# A nanobody against a Paracoccaceae DUF3617 domain-containing protein

Target: MRAALILTLALMASGASAQSLYDGTWTYLDASSCRPGSDAVIRVTGSEIRYYESLCRLSNPVPVRDMGATLYDAECAGEGDTWQHRLMLMRTEEGQLLQLTPGRAQLLNACPADSPAEAPGK

Starting nanobody, numbered sequentially like the target: QVQLAESGGGLVQPGGSLRLSCSASGGFLLISDVGWYRQAPGKQRELVASILGGLSGTTNYADSVKGRFTISRDNVEKRVYLEMNNLKPEDTAVYYCNAYLGGRDYWGQGTQVTVSS

Here is the predicted structure of the unmutated complex.
């Protein structure tokens, strides 16, 4: 019984996904684009970003002190190809997500609470 | 898959005008950072004009084309355009559409623009 409880707690602890400040459903456009199947919507879940036609896995997080930002290594795959890049994510005070890559910045808006959380297969 | 397609190139006299168009599947060009690049034979590819994706829409131009070229995005047609006015022989090049999203650059095949008498 004690070994089974320890194993259960270990499984629950080992199954816990890393949560990030950047988790959520985000759009490059306005809230009207937060519809199922929209190619303007991305999903950030722990160490993963799902873009319309690609998926990036984030590793080696480096928090930026007092900036609400984290720098990552991103390893991405999509459309039969793979690539890597550095990526910084930051939450703005206005509730937006800032994506930085070398020489580039893109702002995304949060999808409203009643917007779809990426319908599967759309 | 994401494939960019340019059109609208051709032969034109100095002082003439052309409009290049870039298309891709779905709304990809609405959310990506889009640039027009050109490459003349024996030269390096250079940025001509760019427009930021999403709601920003901020544009930037090479000094050599300011006042003559206009980049724009049509959110209904989901296309990016380069309107080229007062064309000069030095504008002769292959023009490429570039889109940047998710840490990756996407390139079209290019369209030839030739400005000659």
């Amino acid at each position: 019984m004690r070994a089974a409880l320890i194993l259960t707690l270990a499984l629950m602890a080992s199954g816990a996904s890393a949560q990030s400040l950047y988790d959520g459903t985000w759009t490059y456009l306005d809230a009207s684009s937060c519809r199922p199947g929209s190619d303007a919507v991305i999903r950030v879940t722990g160490s993963e970003i799902r873009y319309y036609e690609s998926l990036c896995r984030l590793s080696n997080p480096v928090p930026v002190r007092d900036m609400g930002a984290t720098l990552y290594d991103a390893e991405c795959a999509g459309e039969g190809d793979t690539w890597q890049h550095r990526l910084m994510l930051m939450r703005t005070e206005e509730g937006q997500l800032l994506q930085l890559t070398p020489g580039r910045a893109q702002l995304l808006n949060a999808c409203p609470a009643d917007s779809p959380a990426e319908a599967p297969g759309k | 898959q994401v494939q960019l397609a340019e059109s609208g190139g051709g032969l034109v006299q100095p002082g003439g005008s052309l409009r290049l168009s870039c298309s891709a599947s779905g709304g990809f060009l609405l959310i990506s950072d889009v640039g027009w690049y050109r490459q003349a034979p024996g030269k390096q590819r250079e940025l001509v004009a760019s427009i930021l994706g999403g709601l920003s829409g901020t544009t930037n131009y090479a000094d050599s084309v300011k006042g003559r070229f206009t980049i724009s995005r049509d959110n209904v047609e989901k296309r990016v355009y380069l309107e080229m006015n007062n064309l000069k022989p030095e504008d002769t090049a292959v023009y490429y559409c570039n889109a940047y999203l998710g840490g990756r650059d996407y390139w079209g095949q290019g369209t030839q623009v030739t400005v000659s008498s």

Every structure and binding effect here comes from computation, not experiment.

## Side chains across the three CDRs

Checked in silico, p.Ser32Tyr with p.Leu55His looks like a major downgrade. In the parent, Ser32 grazes target Gln106 and Leu55 rests on target Leu29. The variant has no reliable placement; added bulk or a lost hydrophobic contact could be responsible.

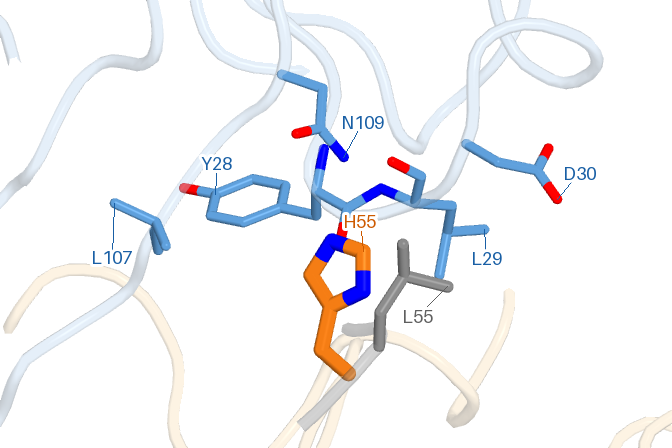
p.Leu55His near target Tyr28, Leu29 and Asp30, with the old side chain gray, the new orange and target residues blue. Here and below, any dashes link polar atoms that lie close in one sampled model; only those that persist from model to model count as bonds in the text.

If the binder undergoes p.Tyr100Glu and p.Arg104Asp, the complex is predicted to form far less readily. Tyr100 hydrogen-bonds to target Thr101, and binder Arg104 pairs with target Asp81 and lies against Trp83. The variant docks uncertainly, plausibly because acid now faces acid.

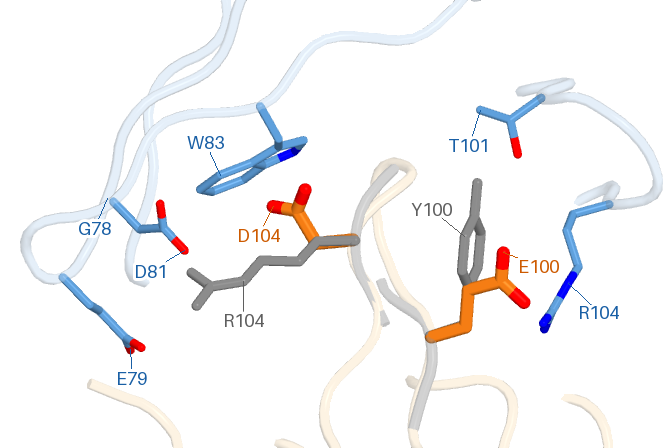
p.Tyr100Glu and p.Arg104Asp overlaid on the parent's pose, near target Asp81, Trp83 and Thr101.

With p.Asn98Gly and p.Tyr106Ile, the modelled complex seems much looser, with no dependable arrangement. Asn98 has no steady target contact and Tyr106 only brushes target Glu79, so contacts explain little. These residues may support CDR3's shape.

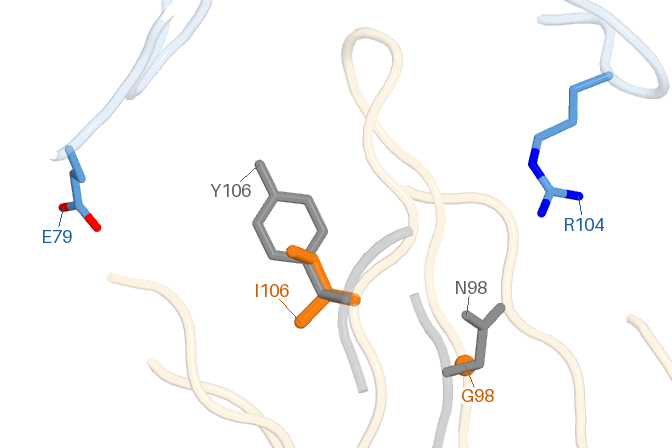
p.Asn98Gly and p.Tyr106Ile near target Glu79 and Arg104.

In silico, p.Ile31Tyr with p.Tyr100Asp is a steep downgrade, leaving the binder's position unresolved. Ile31 nestles against target Tyr28, Leu29 and Ala40, where tyrosine may be too large. Aspartate removes the ring that lies against target Arg104.

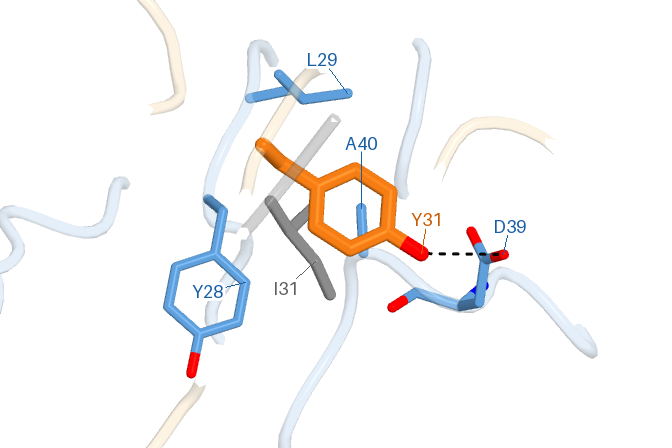
p.Ile31Tyr near target Tyr28, Leu29, Asp39 and Ala40.

Given p.Ile31Leu and p.Arg104Val, the complex is expected to form far less readily, and no trustworthy pose emerges. Leucine preserves hydrophobic character, whereas valine cannot pair with target Asp81, making it the likelier cause.

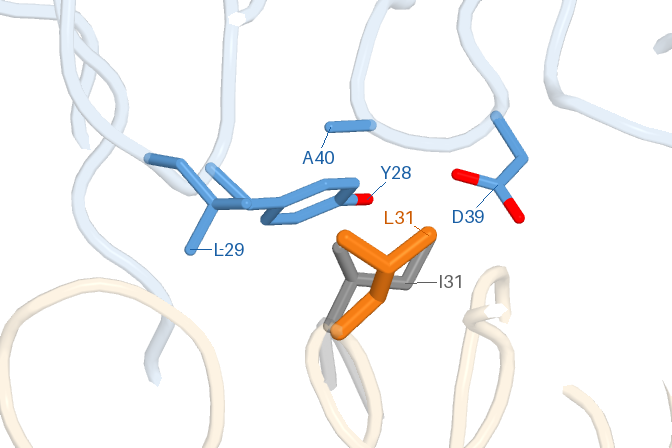
p.Ile31Leu near target Tyr28, Leu29, Asp39 and Ala40.

With p.Leu55Trp and p.Tyr100Glu, predicted binding is much weaker and the docking uncertain. Tryptophan may crowd target Leu29. Glutamate could complement target Arg104 in charge, but gives up tyrosine's flat packing surface.

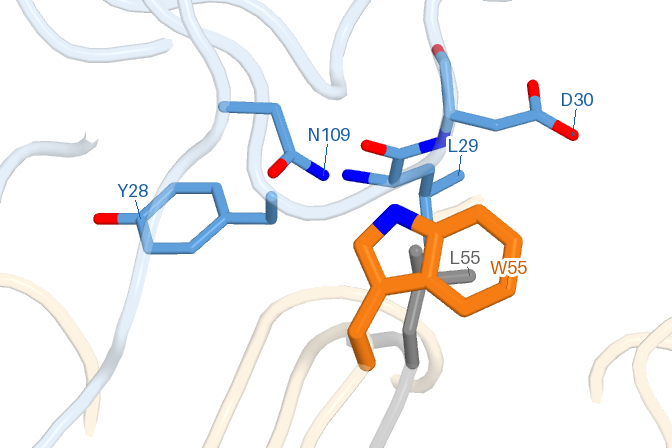
p.Leu55Trp near target Tyr28, Leu29 and Asp30.

Checked in silico, p.Arg104Ala with p.Tyr106Asn looks far poorer, with no credible placement. Alanine has neither the charge for target Asp81 nor the reach to cover Trp83, and asparagine removes a ring near target Glu79.

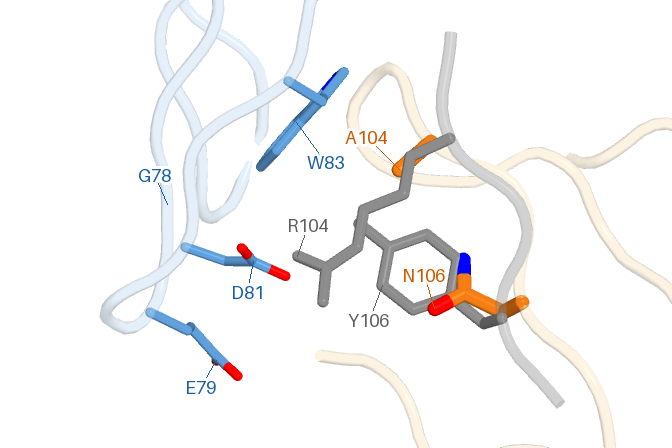
p.Arg104Ala and p.Tyr106Asn near target Glu79, Asp81 and Trp83.

If the binder takes p.Ile31Gly and p.Tyr106His, the complex should, by computation, form much less readily. Its geometry is unresolved. Glycine strips away the side chain touching target Tyr28, Leu29 and Ala40, though histidine may also contribute.

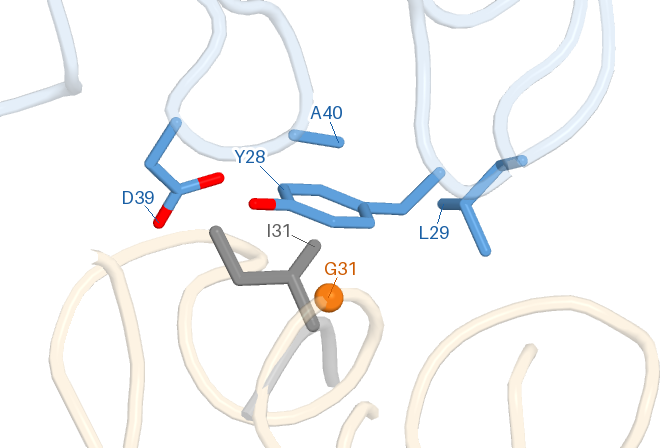
p.Ile31Gly near target Tyr28, Leu29, Asp39 and Ala40.

## CDR3 and the target's strands

With p.Tyr100Trp and p.Gly103Leu, the modelled complex seems more tightly bound. Trp100 gives up the hydrogen bond to target Thr101 but spreads over His85, Thr101 and Arg104, and its backbone bonds to Gln106. Where glycine merely skimmed the surface, Leu103 meets target Tyr51 and Leu87 and makes a backbone hydrogen bond to Trp83. Target Arg104 trades its salt bridge with binder Asp33 for a hydrogen bond with Asn98. Greater hydrophobic burial probably helps, and this variant becomes the parent.

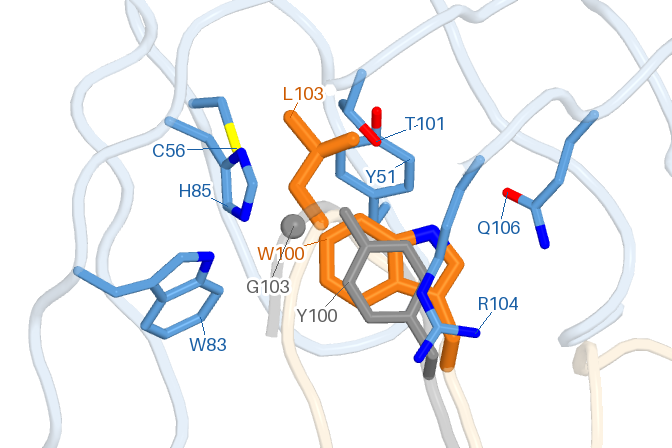
p.Tyr100Trp and p.Gly103Leu among target Tyr51, Trp83, His85, Thr101 and Arg104.

In silico, p.Trp100Tyr with p.Gly102Asn looks like a wash. Tyr100 regains the hydrogen bond to target Thr101 but leaves His85. Asn102 exchanges glycine's backbone bond to target Trp83 for a hydrogen bond to Tyr28 and contact with Tyr51. These trades may cancel; the parent stays.

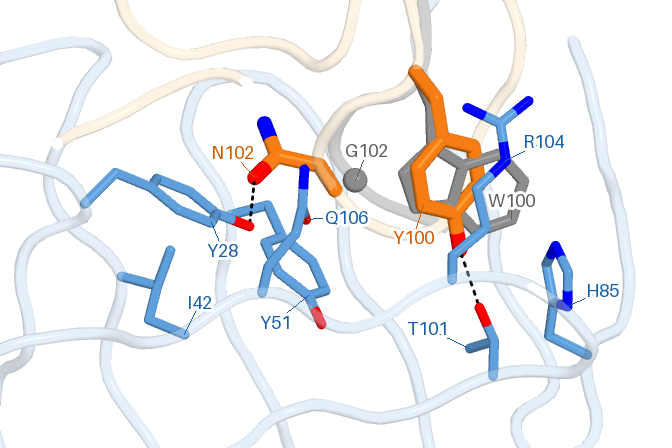
p.Trp100Tyr and p.Gly102Asn near target Tyr28, Tyr51, His85 and Thr101.

After p.Ile31Tyr and p.Leu103Ile, the complex is predicted to form far less readily. Tyr31 keeps isoleucine's partners and bonds to the backbone of target Asp39. Ile103 leaves target Leu87 but touches Cys56, Trp83 and His85. Neither clearly explains the drop, although binder Leu55 loses target Leu29 and Asp30, and Asn98 loses target Arg104.

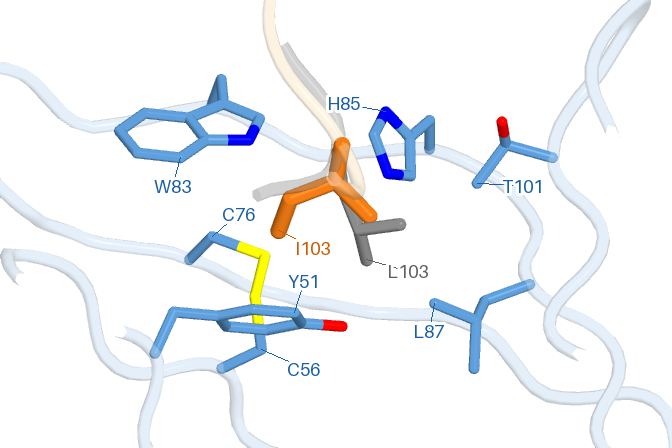
p.Leu103Ile among target Tyr51, Cys56, Trp83, His85 and Leu87.

With p.Trp100Tyr and p.Leu103Thr, the modelled complex seems about as tightly bound. Tyr100 again bonds to target Thr101. Thr103 loses target Leu87 but hydrogen-bonds to Trp83 and His85, and binder Arg104 gains a salt bridge to target Glu79. Polar contacts apparently offset lost packing, and the parent is retained.

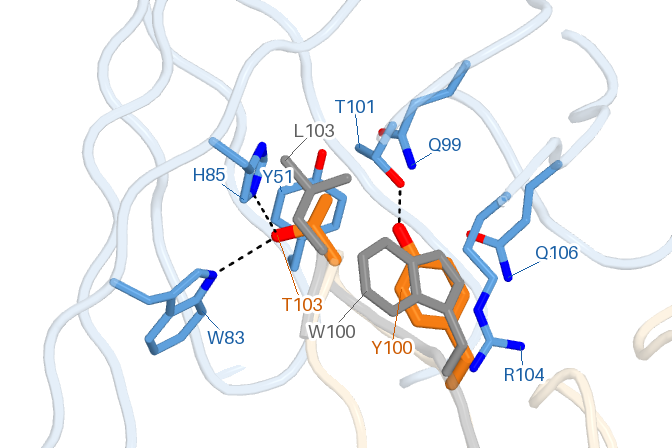
p.Trp100Tyr and p.Leu103Thr near target Tyr51, Trp83, His85 and Thr101.

Checked in silico, p.Ile31Ala with p.Leu103Thr makes little difference. Ala31 keeps target Leu29 and Ala40 but no longer reaches Tyr28, while Thr103 again bonds to Trp83 and His85. Binder Leu55 loses its contacts, perhaps balanced by new ones from Phe28 and Leu30. Neither substitution is kept.

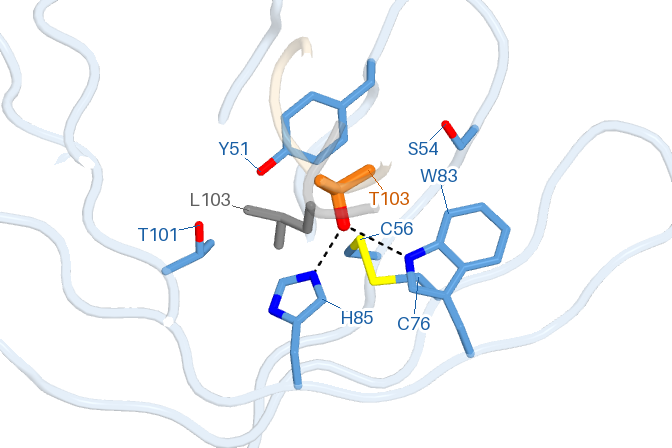
p.Leu103Thr near target Tyr51, Cys56, Trp83 and His85.

If the binder undergoes p.Gly102Met and p.Leu103Trp, the complex is expected to form much less readily. The parent's backbone bonds to target Trp83 at both positions, but the variant cannot be placed reliably. Tryptophan may overfill leucine's space by target Tyr51 and Leu87.

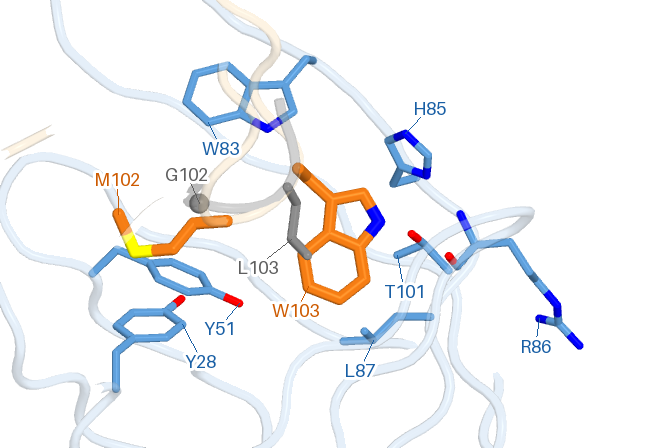
p.Gly102Met and p.Leu103Trp overlaid on the parent's pose, near target Tyr51, Trp83 and Leu87.

## CDR1 and CDR3 around target Asp39 and Asp81

With p.Gly27Ser and p.Arg104Tyr, the modelled complex seems far looser. Ser27 turns a glancing contact with target Asp39 into hydrogen bonds. Tyr104, however, forfeits the salt bridge to target Asp81 and hardly reaches Trp83, which likely outweighs that gain.

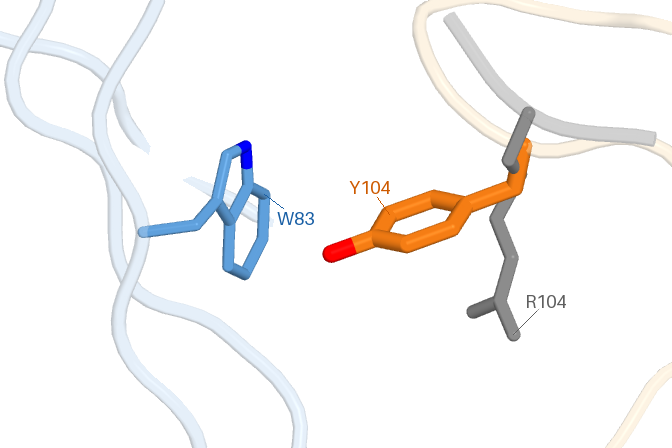
p.Arg104Tyr beside target Trp83, with the parent overlaid on the variant's pose.

In silico, p.Phe28Asn with p.Val34Thr looks like an upgrade. Phe28 has no steady partner, whereas Asn28 touches and hydrogen-bonds to target Asp39; an amide suits that carboxylate. Position 34 makes no lasting contact either way, though an indirect effect is possible. Binder Leu103 gains a backbone bond to target His85 and loses Leu87. Both substitutions carry forward.

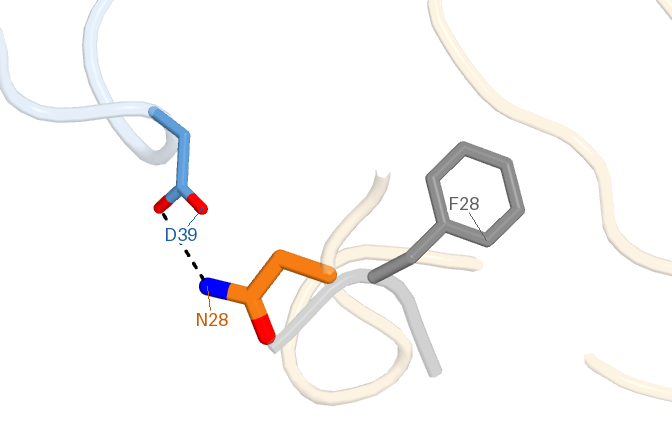
p.Phe28Asn beside target Asp39.

Given p.Ile31Leu and p.Gly102Tyr, the complex is predicted to form more readily. Leu31 loses isoleucine's backbone bond to target Gln106 but extends its packing to Asp39. Where glycine made only faint contact, Tyr102 settles against target Tyr28, Tyr51 and Tyr52 and bonds to the Asp39 backbone. Filling this aromatic patch plausibly helps, and both substitutions are kept.

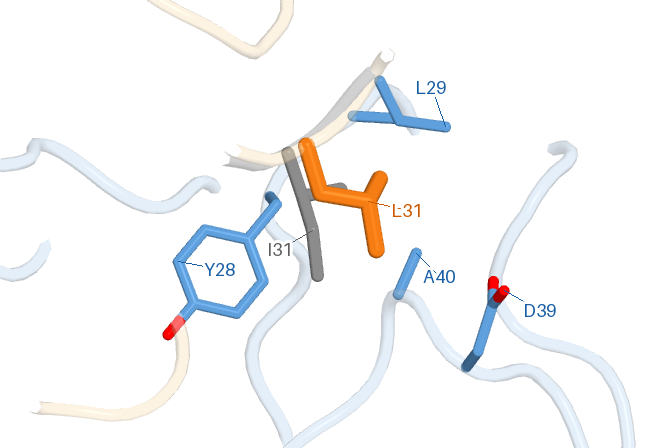
p.Ile31Leu near target Tyr28, Leu29, Asp39 and Ala40.

## The whole interface

The best design carries p.Phe28Asn, p.Ile31Leu, p.Val34Thr, p.Tyr100Trp, p.Gly102Tyr and p.Gly103Leu. It is predicted to bind far better than the starting nanobody, with a confidently modelled interface.

Its sequence: QVQLAESGGGLVQPGGSLRLSCSASGGNLLLSDTGWYRQAPGKQRELVASILGGLSGTTNYADSVKGRFTISRDNVEKRVYLEMNNLKPEDTAVYYCNAWLYLRDYWGQGTQVTVSS

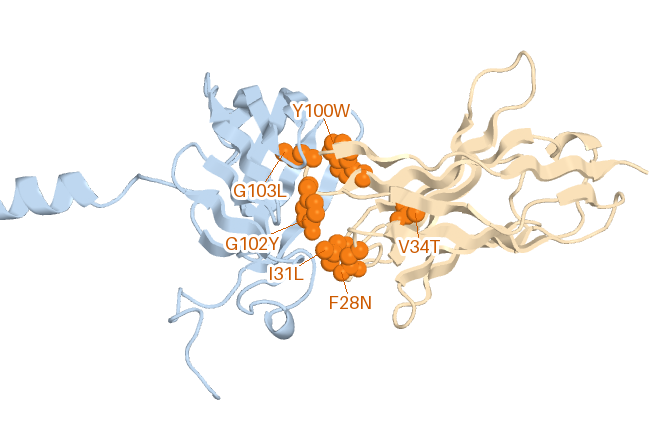
The final complex, target pale blue and binder pale orange, with side chains that differ from the start as orange spheres.

Substitutions came in pairs, so individual roles are inferred. The predictions favor an interface carried mainly by CDR3: tryptophan or tyrosine at 100 against target Thr101 and Arg104, tyrosine at 102 among the target's tyrosines, and leucine or threonine at 103, bonded through its backbone to target Trp83 and His85. Binder position 104 favors arginine, which pairs with target Glu79 and Asp81 and covers Trp83.

In CDR1, they favor asparagine at 28 for target Asp39 and an aliphatic side chain at 31 for target Leu29 and Ala40. They also support keeping binder Leu55, Asn98 and Tyr106.

Choices to avoid, seen only in variants predicted to bind far worse, include acids at 100, tyrosine or glycine at 31, tryptophan or isoleucine at 103, and every tested replacement of the binder's Arg104.